A phenylalanine, set in a helix among leucines and alanines, marks the binding site on this target, a helix-turn-helix protein from Actinophytocola (possibly a single domain of it). The starting binder has 78 residues and meets the site with two helices joined by a long, aspartate-rich loop. Every structure and effect described here is computed by modelling the complex, and none is measured.

Target sequence: MNASALPAELTDGRVNRAVGEELRRLREARGLSRAQFVGLLPSGIGDRTLLSYEHGTRQLTLMRFAELSWALEVEAPILFARGLQRARVLVEHLTLTVDLLALLVDTRVTFRPLAQWARNTLNEHPNGIVEVEPAVVRNLARFIGCSPRELADYLARFAPDGCADERKLAGLPQ

Starting binder: QSSVNLLSVVYEVINEEFKKELERKKLKRLHHDDDDDDDDDDDDDDDDDDDDDDNDDDDDDPNLNPVLKKILKKLKSQ

The two are predicted to dock like this:
Amino acid sequence: MNASALPAELTDGRVNRAVGEELRRLREARGLSRAQFVGLLPSGIGDRTLLSYEHGTRQLTLMRFAELSWALEVEAPILFARGLQRARVLVEHLTLTVDLLALLVDTRVTFRPLAQWARNTLNEHPNGIVEVEPAVVRNLARFIGCSPRELADYLARFAPDGCADERKLAGLPQ
Amino acid sequence: QSSVNLLSVVYEVINEEFKKELERKKLKRLHHDDDDDDDDDDDDDDDDDDDDDDNDDDDDDPNLNPVLKKILKKLKSQ
């Protein structure tokens, strides 16, 4: 992330597209088609409009974002923060949502000490999805010998996807 | 090490922007209050081609860009 104050890519497309992808992920995790989901919305938008939001080709207004977050039963600030993680924006300041099972199959030598931490953490979170606060990232980075930004960038790669949502819904340890 | 809580900043900014938008829409409703109901019948519109809704996405509705800009500004000013 550069030190420039407000790059146009961050304001015009990348974050909006990442928020849309997170909306799609959450809708699919609930097993809803776009047609089913828009039927829950008081605004009455159509499924083509929702598709445009999910692909990032239509900019979300704040009020539309609030409605969609409400229908997904996720607080809008939480959903926005997950979009920031997916876009890799401000990751060293975020509480990161990490799929530990995906992390464990990535065995890069630099981050090998994370494997023991991930296995220990799975004992407490058997669905494999954890929230990692920036202070934890800083402590892990010190232990590994890398910068907190470097570790946050690495961890942000392991945001949950559709497979992780299926494990969570099934309730089975993996 | 300064420990700015980004989620707290995101909550603050998003909630303030929601409050502003709700007040703006409340003011708009007070502005165009008309209750004429003497229309005889409808236009027999039996199609559903109005797939682009126009209820709350008018030209005054802010998108998410100002939210992101305010978050970045607050983080830089610590």

## Design 1

The substitution is L to R at position 6, in the binder's first helix, where leucine rests against target L90, H93 and L94. Computed binding goes down. The variant has no reliable placement, so its contacts are unknown, but a charged side chain probably suits this leucine-lined patch poorly.

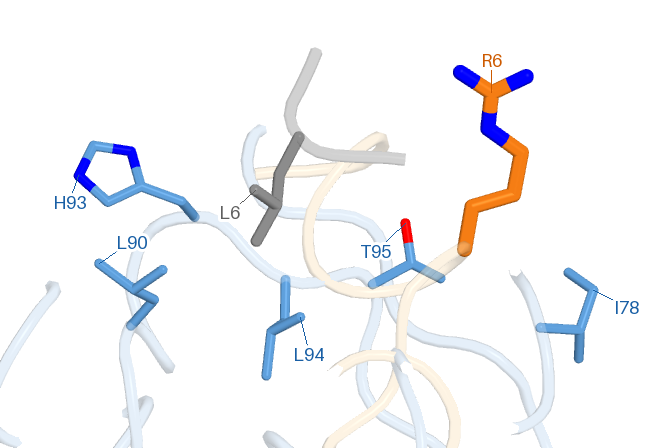
L to R at position 6, overlaid on the earlier pose near target L90, H93 and L94, with the old side chain gray, the new one orange and target residues blue. Throughout, dashed lines are the polar contacts of just the one model drawn; a bond that most other predictions lack is treated as absent in the text.

## Design 2

V to A at position 10 shortens a first-helix side chain that touches target P77 and F80. The design comes out behind in the prediction. Its pose is uncertain, though alanine likely leaves a gap over those two nonpolar rings.

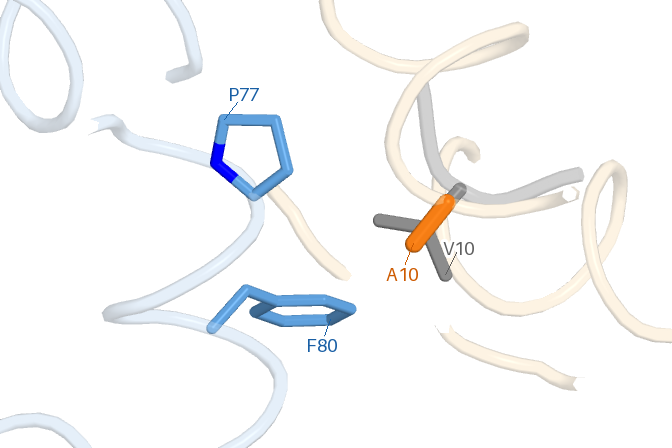
V to A at position 10, with target P77 and F80.

## Design 3

Two neighbors in the first helix change: E to D at position 21 and L to I at position 22. The glutamate lies against target M63, which the leucine only grazes. Predicted affinity falls. No dependable pose emerges; aspartate's shorter reach could be responsible, as could the weaker helix preference of both new residues.

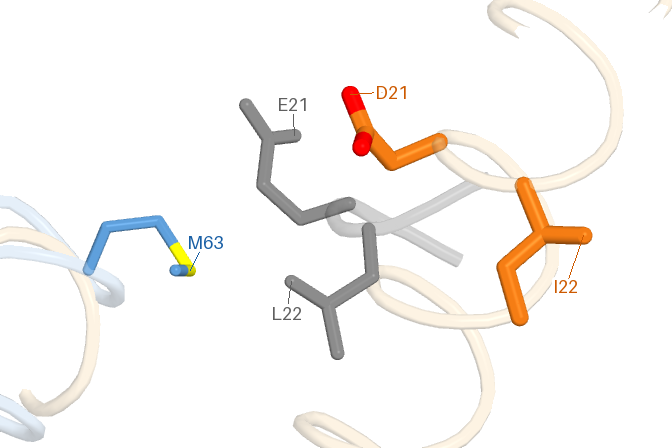
E to D at position 21 and L to I at position 22, overlaid on the earlier pose beside target M63.

## Design 4

This design pairs D to Q at position 51, in the loop, with L to Y at position 64, in the second helix. The aspartate skims target G46, R48 and T49, while the leucine nestles among target L60, L62, F65 and F80. It is predicted to bind more weakly. With the pose unresolved, one possible reason is that a rigid, hydroxyl-tipped ring fits that hydrophobic pocket badly.

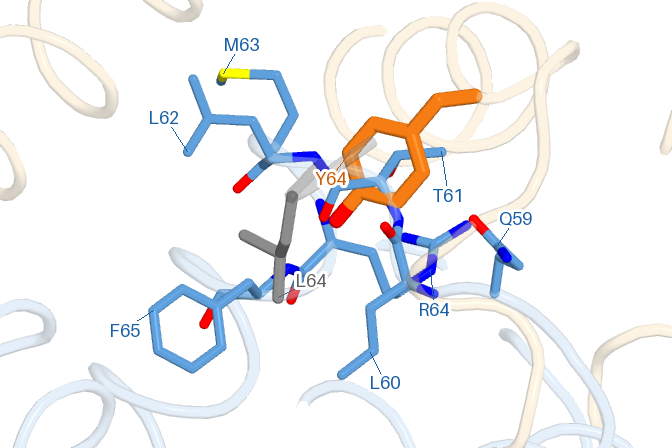
L to Y at position 64, overlaid on the earlier pose near target L60, L62 and F65.

## Design 5

The substitutions are V to F at position 10, D to Q at position 53 and L to I at position 72. The valine contacts target P77 and F80, the aspartate brushes target I45, and the leucine meets target L6 and L90. Computed binding goes down. The complex is again uncertain. If alanine is too small at position 10, phenylalanine may be too large, although the other substitutions could also contribute.

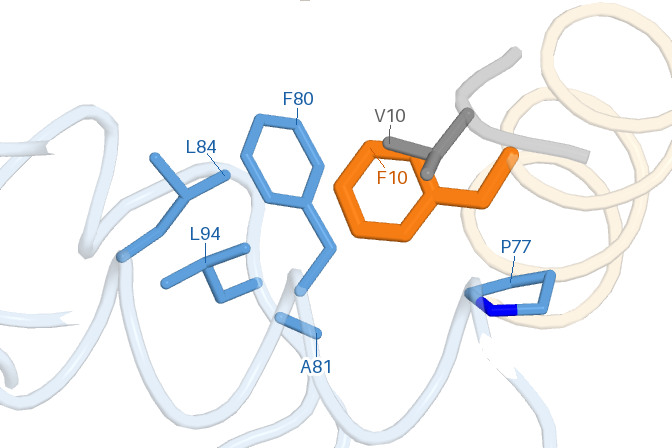
V to F at position 10, with target P77, F80 and A81.

## Design 6

D to N at position 52 alters a loop residue in slight contact with target T49, and L to V at position 64 alters the one surrounded by target L60, L62, F65 and F80. The pair comes out behind in the prediction, leaving the starting binder as the running best. There is no trustworthy pose, but valine may be too short for the pocket.

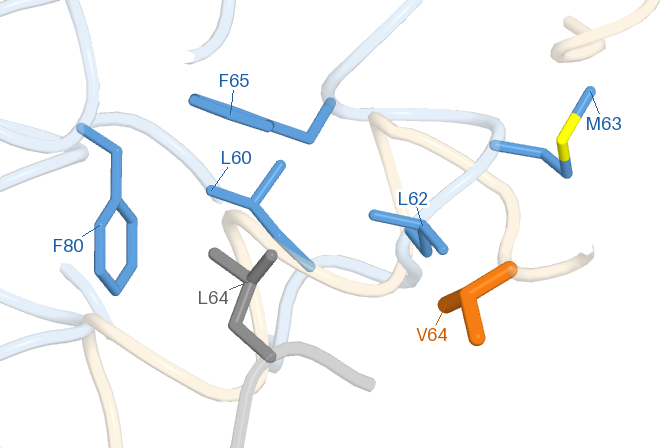
L to V at position 64, overlaid on the earlier pose near target L60, L62, F65 and F80.

## Design 7

Q to S at position 1 changes a terminus with no lasting target contact, and L to M at position 72 replaces the leucine against target L6 and L90. Predicted affinity rises, and this becomes the running best. The methionine keeps only the L90 contact, while binder L75 gains target H93. A flexible side chain may let the second helix settle better, though neither substitution is tested alone.

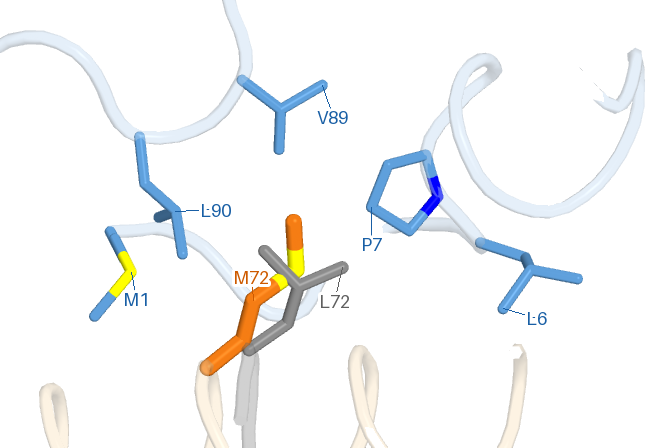
L to M at position 72, with target L6, V89 and L90.

## Design 8

Both substitutions lie in the second helix: L to M at position 64, in the pocket of target L60, L62, F65 and F80, and L to F at position 68, against target L10, V15 and V89. Computed binding goes down sharply. The binder cannot be placed with confidence. Crowding is plausible, but this design cannot show which side chain causes it.

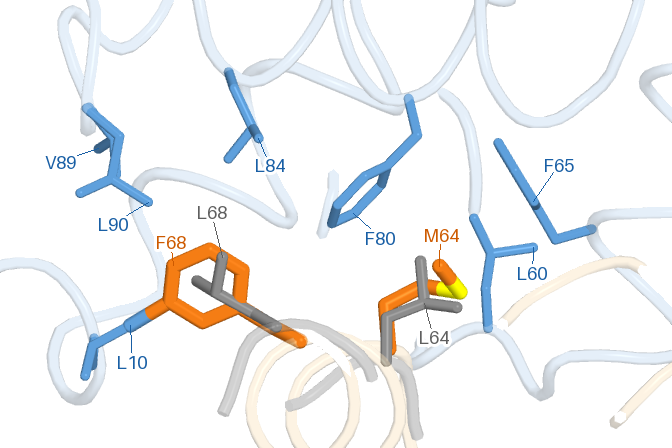
L to M at position 64 and L to F at position 68, with target L10, L60, F65, F80 and V89.

## Design 9

The loop receives D to Y at position 57 and D to K at position 61. In the running best, the first aspartate forms a salt bridge with target R58 and the second touches target T61. The variant is predicted to bind more weakly. The pose moves, the tyrosine finds no steady partner and the lysine hardly reaches T61. Losing negative charge beside the target's arginines probably outweighs the new contacts of binder E17 and L68.

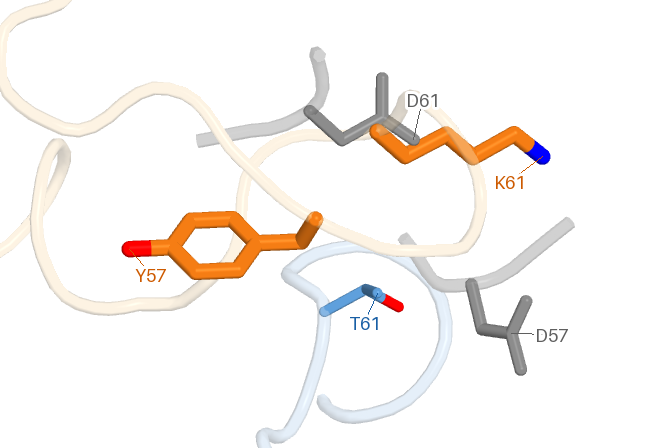
D to Y at position 57 and D to K at position 61 near target T61, with the old binder overlaid on the new pose.

## Design 10

This design combines V to I at position 4, K to R at position 25 and N to T at position 63. The valine has no stable contact, the lysine grazes target M63, and the asparagine hydrogen-bonds to target Q59. It comes out ahead in the prediction and becomes the running best. The isoleucine stays free, and the threonine touches Q59 without the hydrogen bond. The arginine now lies against M63, and binder F18 gains contact with target L62 and A76, suggesting a better-seated first helix.

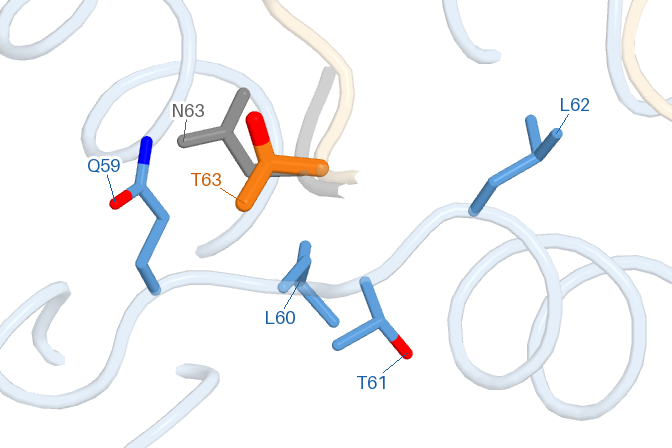
N to T at position 63, with target Q59, L60, T61 and L62.

## Design 11

In the first helix, E to I at position 17 replaces a residue just reaching target L62, and R to N at position 25 replaces one resting on target M63. Predicted affinity falls steeply. The isoleucine does engage L62, but the asparagine loses M63. Despite some gains elsewhere, binder I14 and F18 both lose target A76, and F18 also loses A66, so the helix probably sits less well.

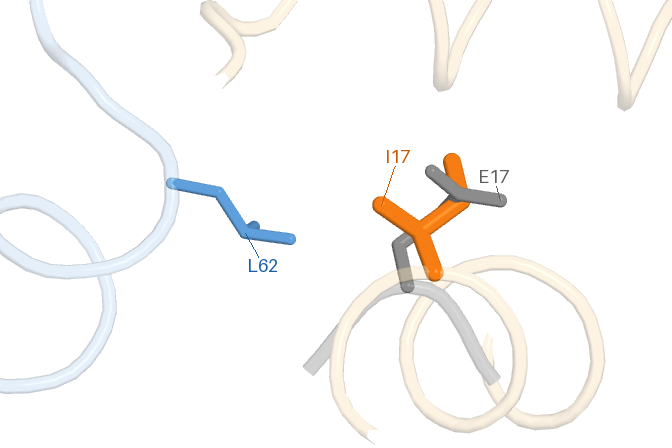
E to I at position 17, with target L62.

## Design 12

S to P at position 3 comes with I to M at position 14. The serine has no steady partner, whereas the isoleucine contacts target A76, P77 and F80. Computed binding goes up, and both are carried forward. The proline makes no regular contact here, while the methionine keeps the old ones and adds target F65. Binder F18 also gains target M63, and binder L64 forms a backbone hydrogen bond with target L60. Methionine's longer reach is a likely, though not isolated, cause.

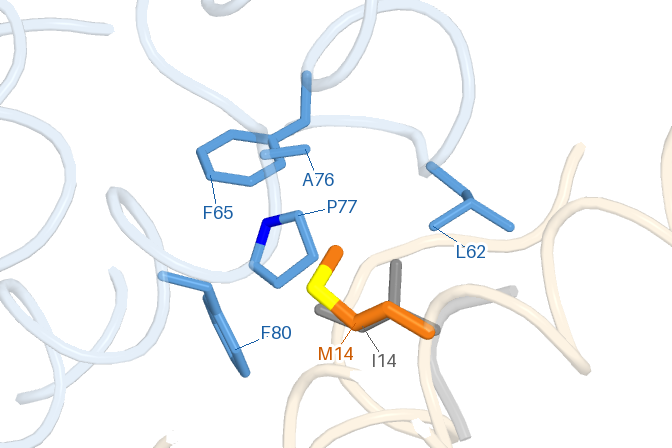
I to M at position 14, with target F65, A76, P77 and F80.

## Design 13

The substitutions are P to K at position 3, Y to R at position 11 and E to H at position 21. The proline is free, the tyrosine hydrogen-bonds to target E75 and covers P77 and I78, and the glutamate touches target M63. The design comes out far behind in the prediction. In a shifted pose, the arginine forms a salt bridge with E75 but misses I78. The histidine keeps M63, while binder R25 loses it. An added charge pair may not make up for the aromatic ring's packing.

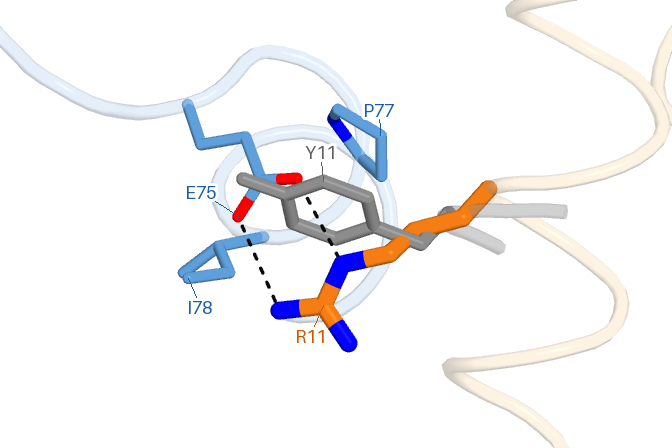
Y to R at position 11, with target E75, P77 and I78.

## Design 14

This design carries L to V at position 6, D to L at position 61 and K to V at position 76. The old residues touch target L94, T61 and, faintly, H93, respectively. It is predicted to bind much more weakly. The binder shifts, and V6 reaches target L90, H93 and L94, with a backbone hydrogen bond to H93. However, positions 61 and 76 lose contact, and binder D56 loses its salt bridge to target R64. A disturbed loop may be the greater cost.

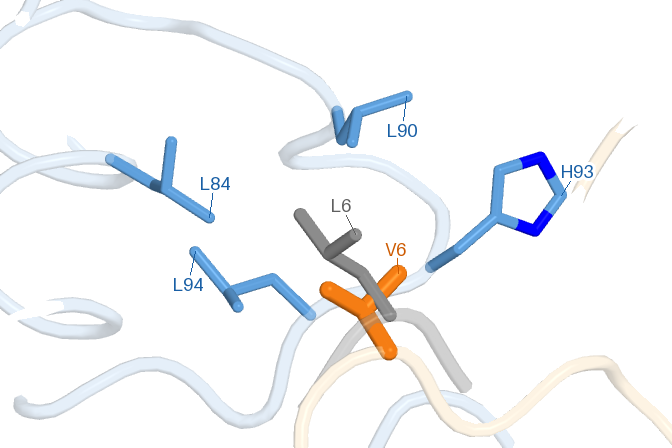
L to V at position 6 near target L90, H93 and L94, with the old binder overlaid on the new pose.

## Design 15

R to W at position 25 removes the arginine on target M63, and K to M at position 76 removes a lysine that skims target H93. Predicted affinity falls a long way. The pose changes, and neither new side chain holds a contact, though binder L68 gains target L10. As in design 11, losing M63 at position 25 may matter.

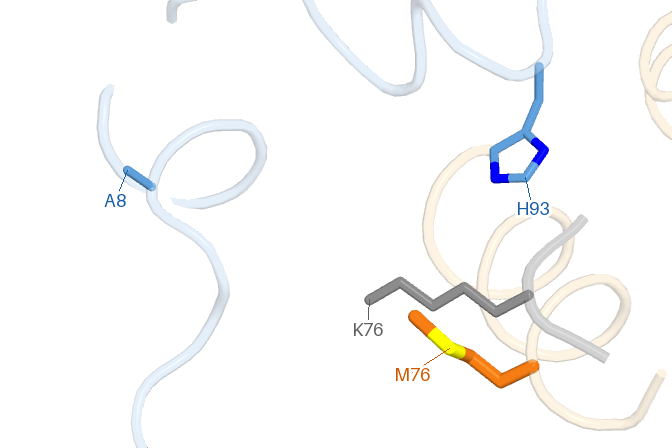
K to M at position 76, with target A8 and H93.

## Design 16

The sole substitution is L to M at position 64, where leucine sits among target L60, L62, F65 and F80 and makes a backbone hydrogen bond to L60. The design comes out ahead in the prediction and becomes the running best. Methionine retains all of these and adds target T61, while binder K76 gains target L90. An unbranched, flexible chain seems to fit this pocket well. That points to phenylalanine at position 68 as the problem in design 8, although the surrounding sequence has since changed.

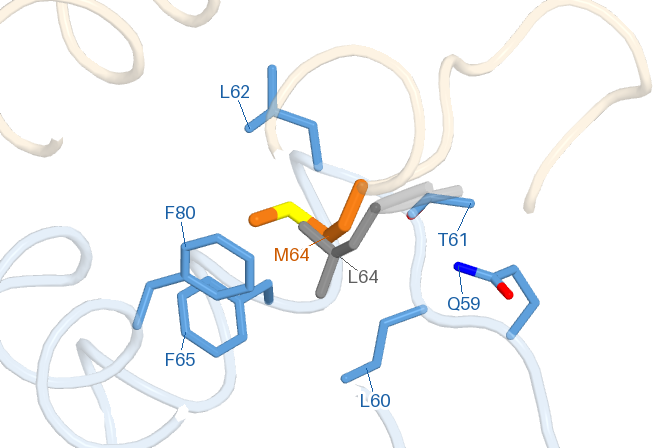
L to M at position 64, with target L60, T61, L62, F65 and F80.

## What the predictions favor

Design 16 is the best overall, with a confidently modelled interface and predicted binding far above that of the starting binder. It carries the substitutions of designs 7, 10, 12 and 16.

Final binder: SSPINLLSVVYEVMNEEFKKELERRKLKRLHHDDDDDDDDDDDDDDDDDDDDDDNDDDDDDPTMNPVLKKIMKKLKSQ

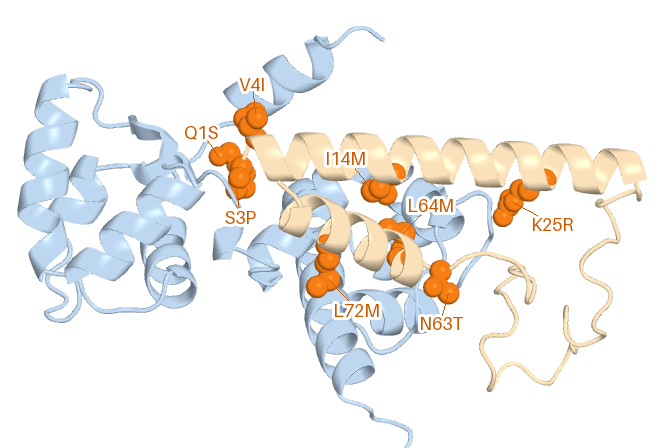
The final complex, with the target pale blue, the binder pale orange and side chains that differ from the start as orange spheres.

The predictions favor a hydrophobic face around target F80, contacted by binder V10, M14, M64 and I71. Methionine suits position 64 and appears to suit positions 14 and 72, where it is only tested alongside other substitutions. Position 10 seems to need valine's size, and positions 6 and 68 do best as leucine. Binder Y11 supplies a ring and a hydrogen bond at target E75, while F18 covers target L62, M63, A66 and A76.

At the edges, the models favor the long side chains of binder E21 and R25 against target M63, and loop aspartates at positions 56, 57 and 61 near target T61 and R64. They argue against positive charge at position 6 and against alanine at position 10. On evidence from combined substitutions, they also discourage new aromatic rings at positions 10, 25, 64 and 68, shorter side chains at positions 25 and 64, and removing the loop's negative charge near the target.